The target is a bacterial-style toxin fold only insofar as its sequence suggests one, so it is treated here simply as a toxin, or possibly one domain of a toxin. The site is a mostly helical surface, edged by strand residues, that mixes acidic, aromatic and aliphatic side chains.

Target sequence: MAVYKLSEQAQAKLIDIYEYSLLNFGERQADAYYMSLHETFERLVQSPSIGRQFHEFRRHQHNQHIIFYEPIDEGIKITLIFHHSENIDAKFR

The binder is an antibody Fv, which starts as: VH: QVHLVQSGAEVKEPGSSVTVSCKASGGIFSKLIISWVRQAPGQGLEWMGGIDLANGAATSAQRFQGRVTFTADESTTTVYMDLSSLRSDDTAVYYCARNKSYVRKKKDKIYFTYLDSWGQGTLVTVSS VL: EIVMTQSPATLSLSSGERATLSCRASRSVHIFLAWYQQKPGQAPRLLIYDAFLRATGFSARFAGSGSGTEFTLTISSLQSEDSAIYYCQQYLRGRPITFGQGTKVEIK

Here is the predicted structure of the unmutated complex.
Amino acid sequence: MAVYKLSEQAQAKLIDIYEYSLLNFGERQADAYYMSLHETFERLVQSPSIGRQFHEFRRHQHNQHIIFYEPIDEGIKITLIFHHSENIDAKFR
Amino acid sequence: QVHLVQSGAEVKEPGSSVTVSCKASGGIFSKLIISWVRQAPGQGLEWMGGIDLANGAATSAQRFQGRVTFTADESTTTVYMDLSSLRSDDTAVYYCARNKSYVRKKKDKIYFTYLDSWGQGTLVTVSS
Amino acid sequence: EIVMTQSPATLSLSSGERATLSCRASRSVHIFLAWYQQKPGQAPRLLIYDAFLRATGFSARFAGSGSGTEFTLTISSLQSEDSAIYYCQQYLRGRPITFGQGTKVEIK
């Protein structure tokens, strides 16, 4: 069964997103968004080609965030997550 | 995958001390956060505290402050728990376990999280 | 200290039945809740984290749900290898972690 794995950076970002949402929009909204991100990761596991090619990664937009992922033997690895307003090229060097 | 292998069972006298070792492999040792959890016979799980191996900072649960010390040796990739002034109610299986860690933005406090890898446990029996 | 309370203490069911285990926190822990499975003579094993995410190696029969103060672990079709004690654990950021007292699941 194919699975997704999260990089340390992606995990940290997910928690930052959750805590930001909790502070600004409340627990119900934060929970819903956190769950929706993981539902999107599951869709990417099942259909990795949904994301657009971006260098050696694929990218997929989820609301205000862009998810970067790459194939691995077990499925996919979620490598990075950025807010769409961030300078993505600078993050990749 | 992080693997944790603990030292063998101990039989101790009341008033003495015990050291339980926990050898880690399969990860970057200096990035680990290790918790210690004990379980008395027939009882539930009790968190004792833990250590962040990046900086050696340790936290003891309130109940064990003054009696427990957590240390590490990077050269042997081993973490140690020292429990002093043993009593009969310290008889338990002692586990080391890895906290899932996150990249820190600043010098934040230790964040103890869920425990995704566990040692096999070490029985410490404090006899009468 | 955040107190975690599990119910029931023991759950005895027939193979194939649906098991429902409850965990309540004394204050909101948001989604920072894990479940562990422990079989006799073994270390606990991570089963669920972040309230609903299943750990590697566990069947989709196991599902976690809830947030805040009320959490549920469901086993949709109980099998003999699921006989164990299940613990919930909170890890609200910046707080000492605490465990519930456990729910024992038995197969009749």

Numbering runs sequentially along each chain. Binder residues are marked heavy-chain or light-chain, and all others belong to the target. Nothing here comes from a binding measurement; every structure and outcome is a prediction. The starting design is the first lead, and each candidate is made from the current lead and compared with it.

Q: Heavy-chain K31 grazes target E8, light-chain D50 hydrogen-bonds to and rests against Y34, and light-chain L53 leans on H38. What comes of heavy-chain K31R with light-chain D50G and L53M?

A: The candidate underperforms badly in silico, and no reliable pose emerges. Glycine has no side chain to offer Y34, a plausible cause, though the other substitutions may contribute.

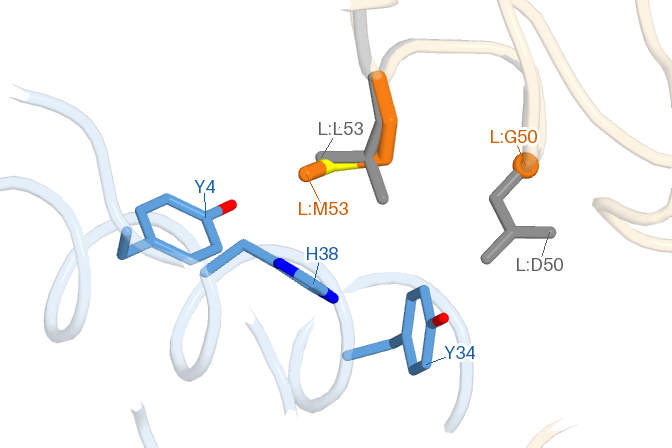
Light-chain L53M and D50G are laid onto the earlier pose near target Y4, Y34 and H38, with old side chains gray, new ones orange and target residues blue. The close-ups each come from a single predicted structure, whose polar contacts are dashed; a bond that most other predictions lack is treated as absent in the text.

Q: Light-chain I31 and F32 both lie against target Y18, while heavy-chain K100 brushes Q11. How does heavy-chain K100R fare with light-chain I31H and F32I?

A: It underperforms by a wide margin in silico and cannot be placed with confidence. A more polar residue and a lost aromatic ring may together spoil the hydrophobic cover over Y18.

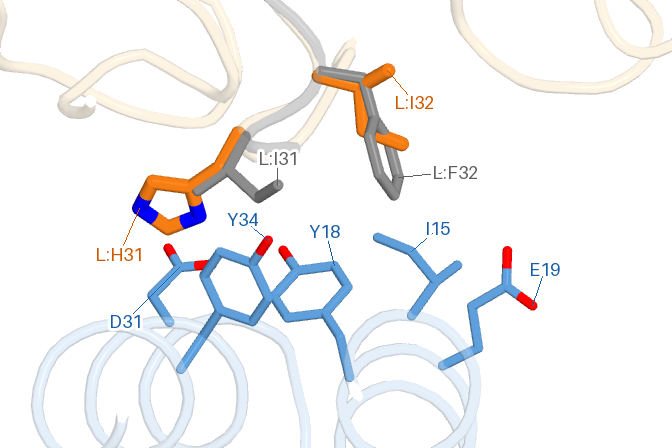
Light-chain I31H and F32I are laid onto the earlier pose around target I15, Y18, E19 and Y34.

Q: Light-chain S28 hydrogen-bonds to target E27, as light-chain D50 does to Y34. What happens with light-chain S28N and D50Y?

A: The pair underperforms heavily in silico, leaving the pose uncertain. Tyrosine may crowd a spot suited to a short acid, or asparagine may meet E27 poorly.

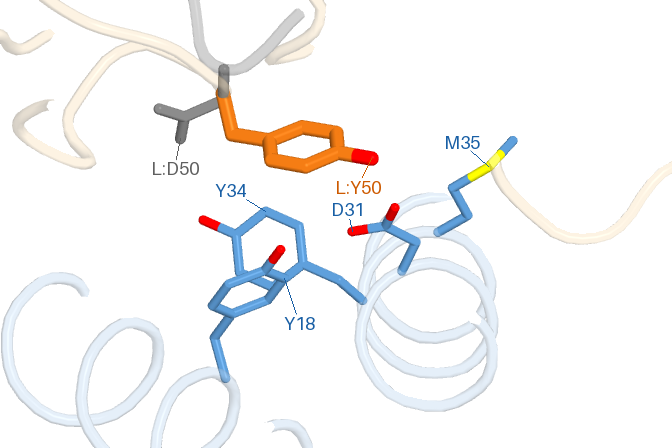
Light-chain D50Y is shown with target Y18, D31, Y34 and M35.

Q: Light-chain R93 lies along target E19 and forms a salt bridge with it. What if light-chain R93K is combined with S28T, at the serine that bonds to E27?

A: In silico the candidate roughly matches the current lead, which stays. Threonine keeps the E27 bond, lysine keeps the E19 bridge, and heavy-chain R104 gains a bridge to D16. Preserving the hydroxyl and the positive charge appears sufficient.

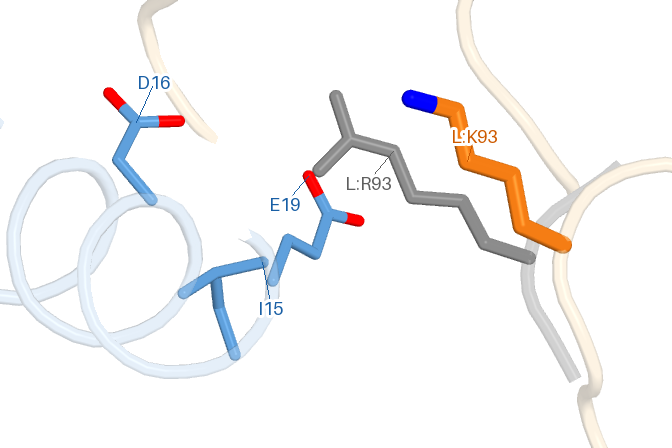
Light-chain R93K is shown with target I15, D16 and E19.

Q: Light-chain H30 nestles against target Y18, L22 and E27 and hydrogen-bonds to E27, while light-chain L53 contacts H38. What do light-chain H30Y and L53I do?

A: They underperform in silico. Both new residues keep the old packing partners, but the tyrosine makes no bond to E27. Histidine's compact ring probably positions a donor where tyrosine's more distant hydroxyl cannot.

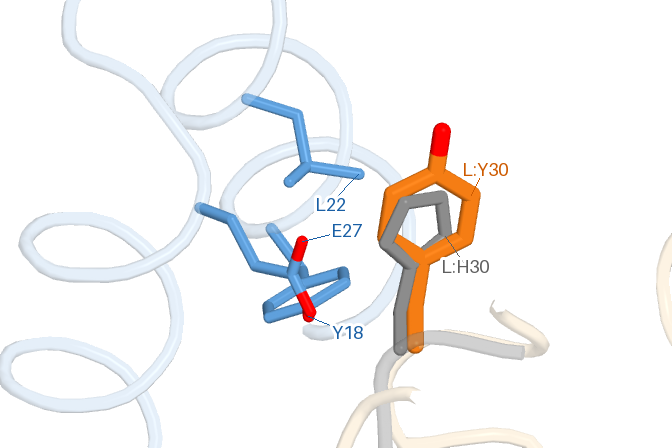
Light-chain H30Y is shown with target Y18, L22 and E27.

Q: Heavy-chain K31 and K100 skim target E8 and Q11 respectively, and heavy-chain K105 forms a salt bridge with D16. What follows from heavy-chain K31D, K100G and K105E?

A: The result is about level in silico, so the current lead stands. Neither new acid holds a target contact, and the glycine only grazes Q11. Heavy-chain Y102 moves from Q11, A12 and I15 to E8, while its backbone and heavy-chain S101 hydrogen-bond to Q11. This rearrangement of the CDR-H3 loop may offset the lost bridge.

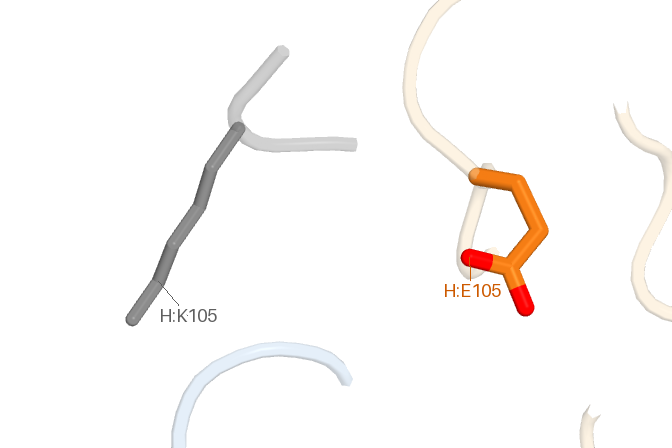
Heavy-chain K105E is shown with the old binder laid onto the new pose and no target residue close enough to draw.

Q: Heavy-chain K100 has slight contact with target Q11, and light-chain H30 meets Y18, L22 and E27. Where do heavy-chain K100Y and light-chain H30S lead?

A: The candidate underperforms severely in silico, with no dependable pose. Serine is probably too small to replace the histidine's packing, although the heavy-chain tyrosine cannot be cleared of blame.

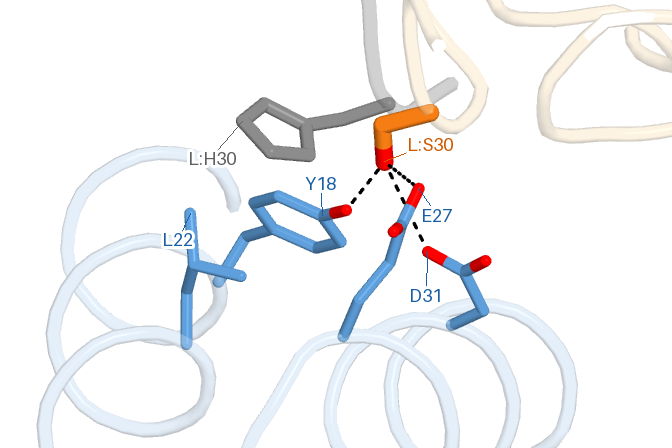
Light-chain H30S is shown with target Y18, L22, E27 and D31.

Q: Light-chain F52 covers target Y34, M35 and H38, light-chain L53 adjoins H38, and light-chain H30 bonds to E27. How do light-chain H30Y, F52Y and L53F compare?

A: Together they underperform in silico. Light-chain F53 reaches Y4, L6, L14 and Y34, and new polar links form to E8 and Q11. However, light-chain Y30 lacks the E27 bond, light-chain Y52 loses M35, light-chain F32 leaves Y18, and light-chain D50 trades its Y34 bond for one to Q11. The new contacts seem not to repay those displaced.

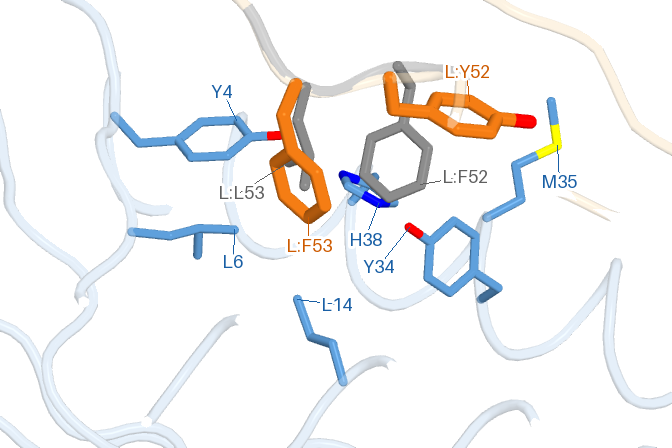
Light-chain L53F and F52Y are shown near target Y4, L6, L14, Y34, M35 and H38, with the old binder laid onto the new pose.

Q: Heavy-chain S101 brushes target Q11, light-chain L53 rests on H38, and light-chain R93 pairs with E19. What about heavy-chain S101A with light-chain L53I and R93P?

A: This combination underperforms sharply in silico, and its placement is unresolved. Proline removes the charge facing E19 and may distort CDR-L3, making it the likeliest suspect.

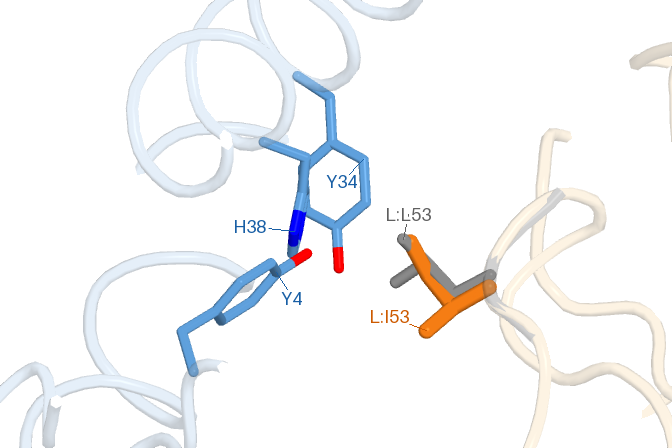
Light-chain L53I is laid onto the earlier pose beside target Y4, Y34 and H38.

Q: Heavy-chain Y102 lies across target Q11, A12 and I15, heavy-chain S101 grazes Q11, and heavy-chain Y114 has no stable contact. What results from heavy-chain S101Y, Y102D and Y114F?

A: The candidate underperforms in silico. The aspartate loses the packing, the new tyrosine only brushes Q11, and the phenylalanine makes no lasting contact. Lost packing or a disturbed loop could be responsible.

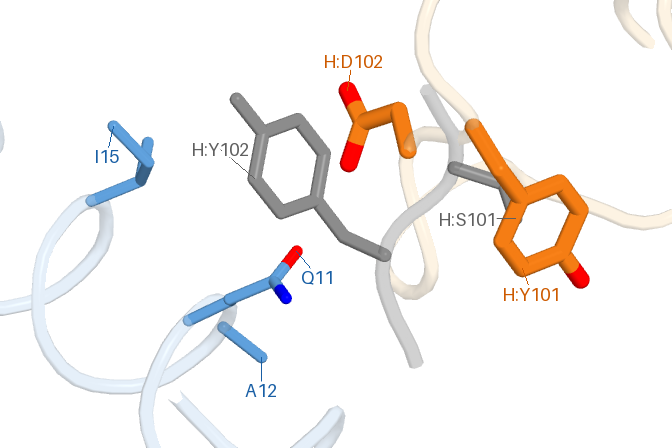
Heavy-chain Y102D and S101Y are shown with target Q11, A12 and I15.

Q: Suppose heavy-chain Y102D, at the residue covering target Q11, A12 and I15, is paired with heavy-chain Y114D, which has no steady contact to lose. What then?

A: It runs about even in silico, and the current lead is kept. Neither aspartate engages the target, but heavy-chain K100 settles against Q11. Heavy-chain Y102 thus looks dispensable here, and its removal alone is unlikely to explain the previous result.

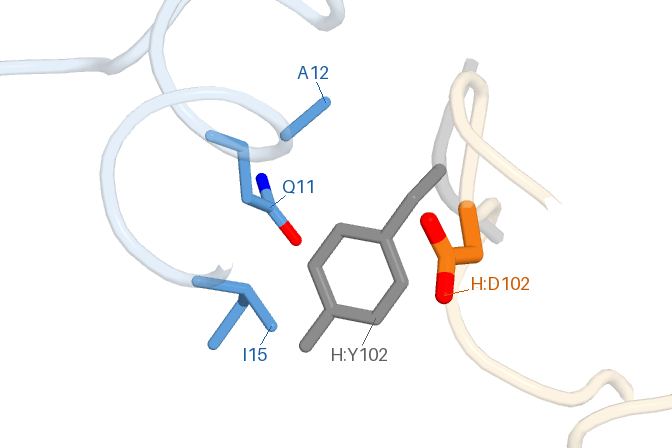
Heavy-chain Y102D is shown with target Q11, A12 and I15.

Q: Heavy-chain Y102 contacts target Q11, A12 and I15, light-chain I31 contacts Y18, and light-chain F52 spans Y34, M35 and H38. What is the effect of heavy-chain Y102N with light-chain I31Q and F52I?

A: The candidate underperforms greatly in silico and adopts a different pose. The asparagine holds no contact, the glutamine bonds to Q11 and touches Y34, and the isoleucine also moves to Q11. Since heavy-chain Y102 could be spared before, the light-chain substitutions are the likelier cause.

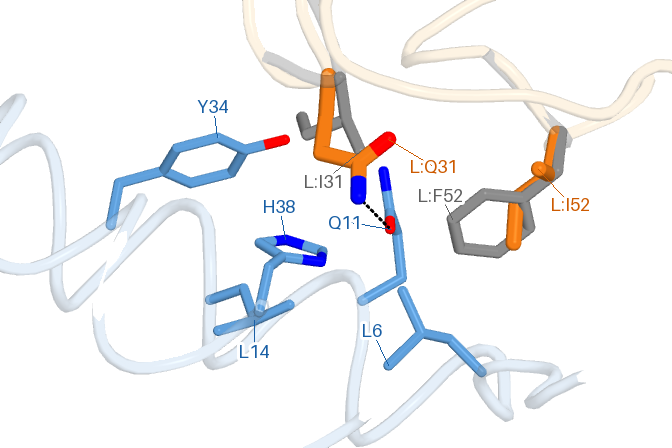
Light-chain I31Q and F52I are shown near target Q11, Y34 and H38, with the old binder laid onto the new pose.

Q: Heavy-chain K100 only skims target Q11, and heavy-chain Y114 lacks a regular partner. How do heavy-chain K100L and Y114T perform?

A: Little changes in silico, and the current lead remains. Neither new side chain holds a target contact, so little appears to be gained or given up.

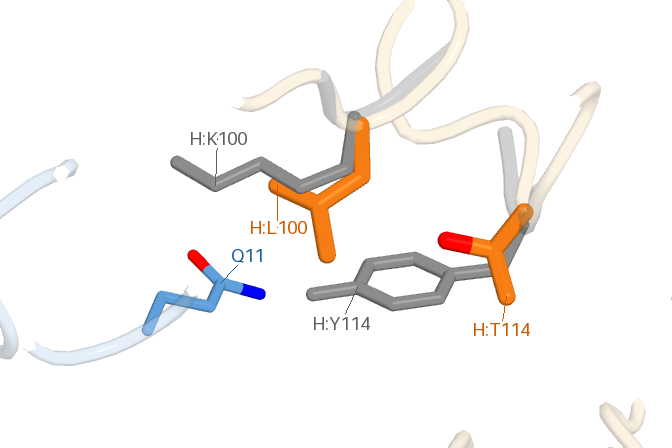
Heavy-chain K100L and Y114T are shown with target Q11.

Q: Light-chain S28 bonds to target E27, light-chain I31 rests on Y18, and light-chain R93 bridges to E19. What do light-chain S28G, I31L and R93I bring?

A: In silico they underperform by a large margin. Leucine keeps Y18 and adds Y34, but glycine loses E27 and isoleucine only grazes I15 and E19. Depriving these acids of polar partners probably outweighs the extra packing.

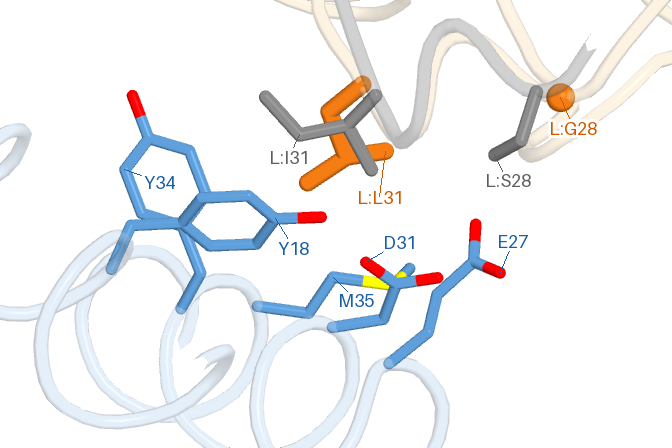
Light-chain I31L and S28G are shown with target Y18, E27, D31, Y34 and M35.

Q: Heavy-chain K100 and S101 each brush target Q11, while heavy-chain I110 has no lasting contact. What comes of heavy-chain K100F, S101P and I110P?

A: The candidate outperforms in silico and becomes the current lead, carrying all three substitutions forward. Heavy-chain F100 packs against E8, Q11 and I15, while heavy-chain Y102 gives up its packing. Heavy-chain P101 grazes E8 and A12, and heavy-chain P110 makes no steady contact. Elsewhere, heavy-chain R98 bridges to E8, light-chain F32 adds E19, and light-chain D50 bonds to Q11.

A flat ring may suit this helix face while the prolines stiffen the loop. None is tested alone, and tyrosine at heavy-chain 100 belonged to a much poorer candidate, so aromaticity is no guarantee.

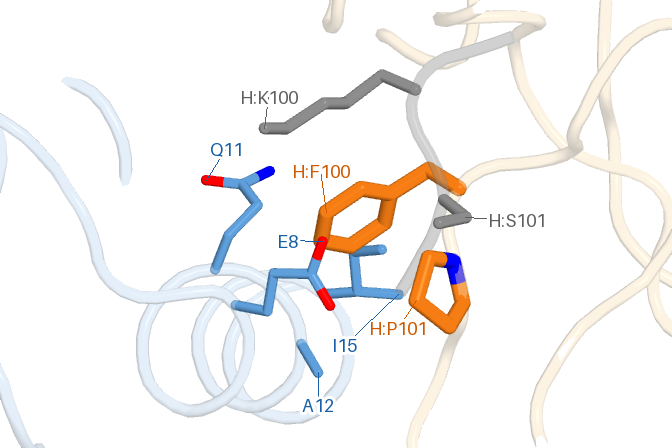
Heavy-chain K100F and S101P are shown with target E8, Q11, A12 and I15.

Q: Neither heavy-chain R104 nor K106 steadily touches the target in the current lead. What happens with heavy-chain R104S and K106F?

A: This pair outperforms in silico, and both substitutions are kept. Neither new residue holds a target contact, but heavy-chain P101 now packs against E8 and heavy-chain Y102 returns to A12 and I15, while heavy-chain V103 leaves A12. The effect is presumably indirect, perhaps through the loop's shape.

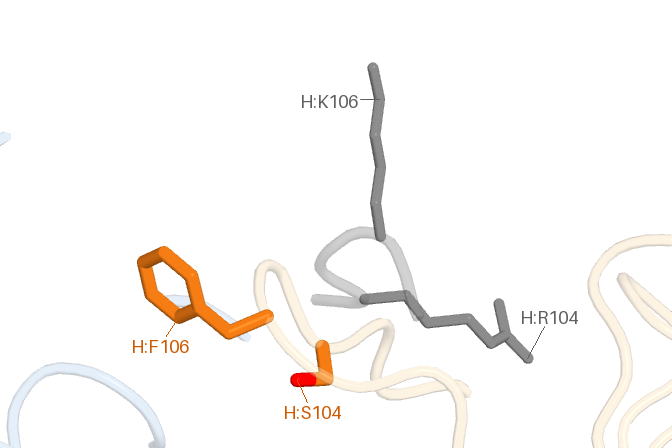
Heavy-chain R104S and K106F are shown with no target residue close enough to draw.

The best design overall carries heavy-chain K100F, S101P, R104S, K106F and I110P, with the light chain unchanged. It far outperforms the starting design in silico, and its interface is predicted with confidence.

Final sequence: VH: QVHLVQSGAEVKEPGSSVTVSCKASGGIFSKLIISWVRQAPGQGLEWMGGIDLANGAATSAQRFQGRVTFTADESTTTVYMDLSSLRSDDTAVYYCARNFPYVSKFKDKPYFTYLDSWGQGTLVTVSS VL: EIVMTQSPATLSLSSGERATLSCRASRSVHIFLAWYQQKPGQAPRLLIYDAFLRATGFSARFAGSGSGTEFTLTISSLQSEDSAIYYCQQYLRGRPITFGQGTKVEIK

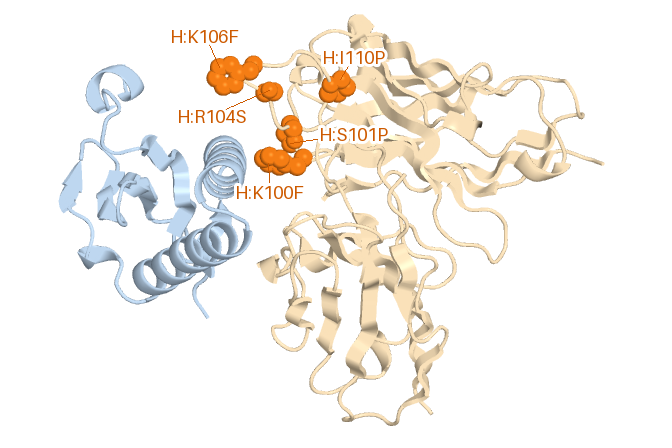
The final complex shows the target in pale blue, the binder in pale orange and side chains that differ from the start as orange spheres.

The predictions favor a light chain that gives the target's acids polar partners: a small hydroxyl at light-chain 28 and histidine at light-chain 30 for E27, and arginine or lysine at light-chain 93 for E19. Light-chain S67 also bonds to D31, though it is never varied. They favor hydrophobic cover as well, with light-chain I31 and F32 on Y18 and light-chain F52 and L53 over the Y34, M35 and H38 patch, beside the short acid light-chain D50 bonding to Y34 and Q11.

In the heavy chain, the predictions favor F100 against E8, Q11, A12 and I15, in a proline-containing loop where R98 pairs with E8 and Y102 bonds to D16. That loop appears to have the most room for change. What to avoid, judging from combined substitutions, is removing the partners of E19 and E27, replacing light-chain D50 with glycine or a bulky ring, or stripping the aromatic rings from light-chain 32 and 52.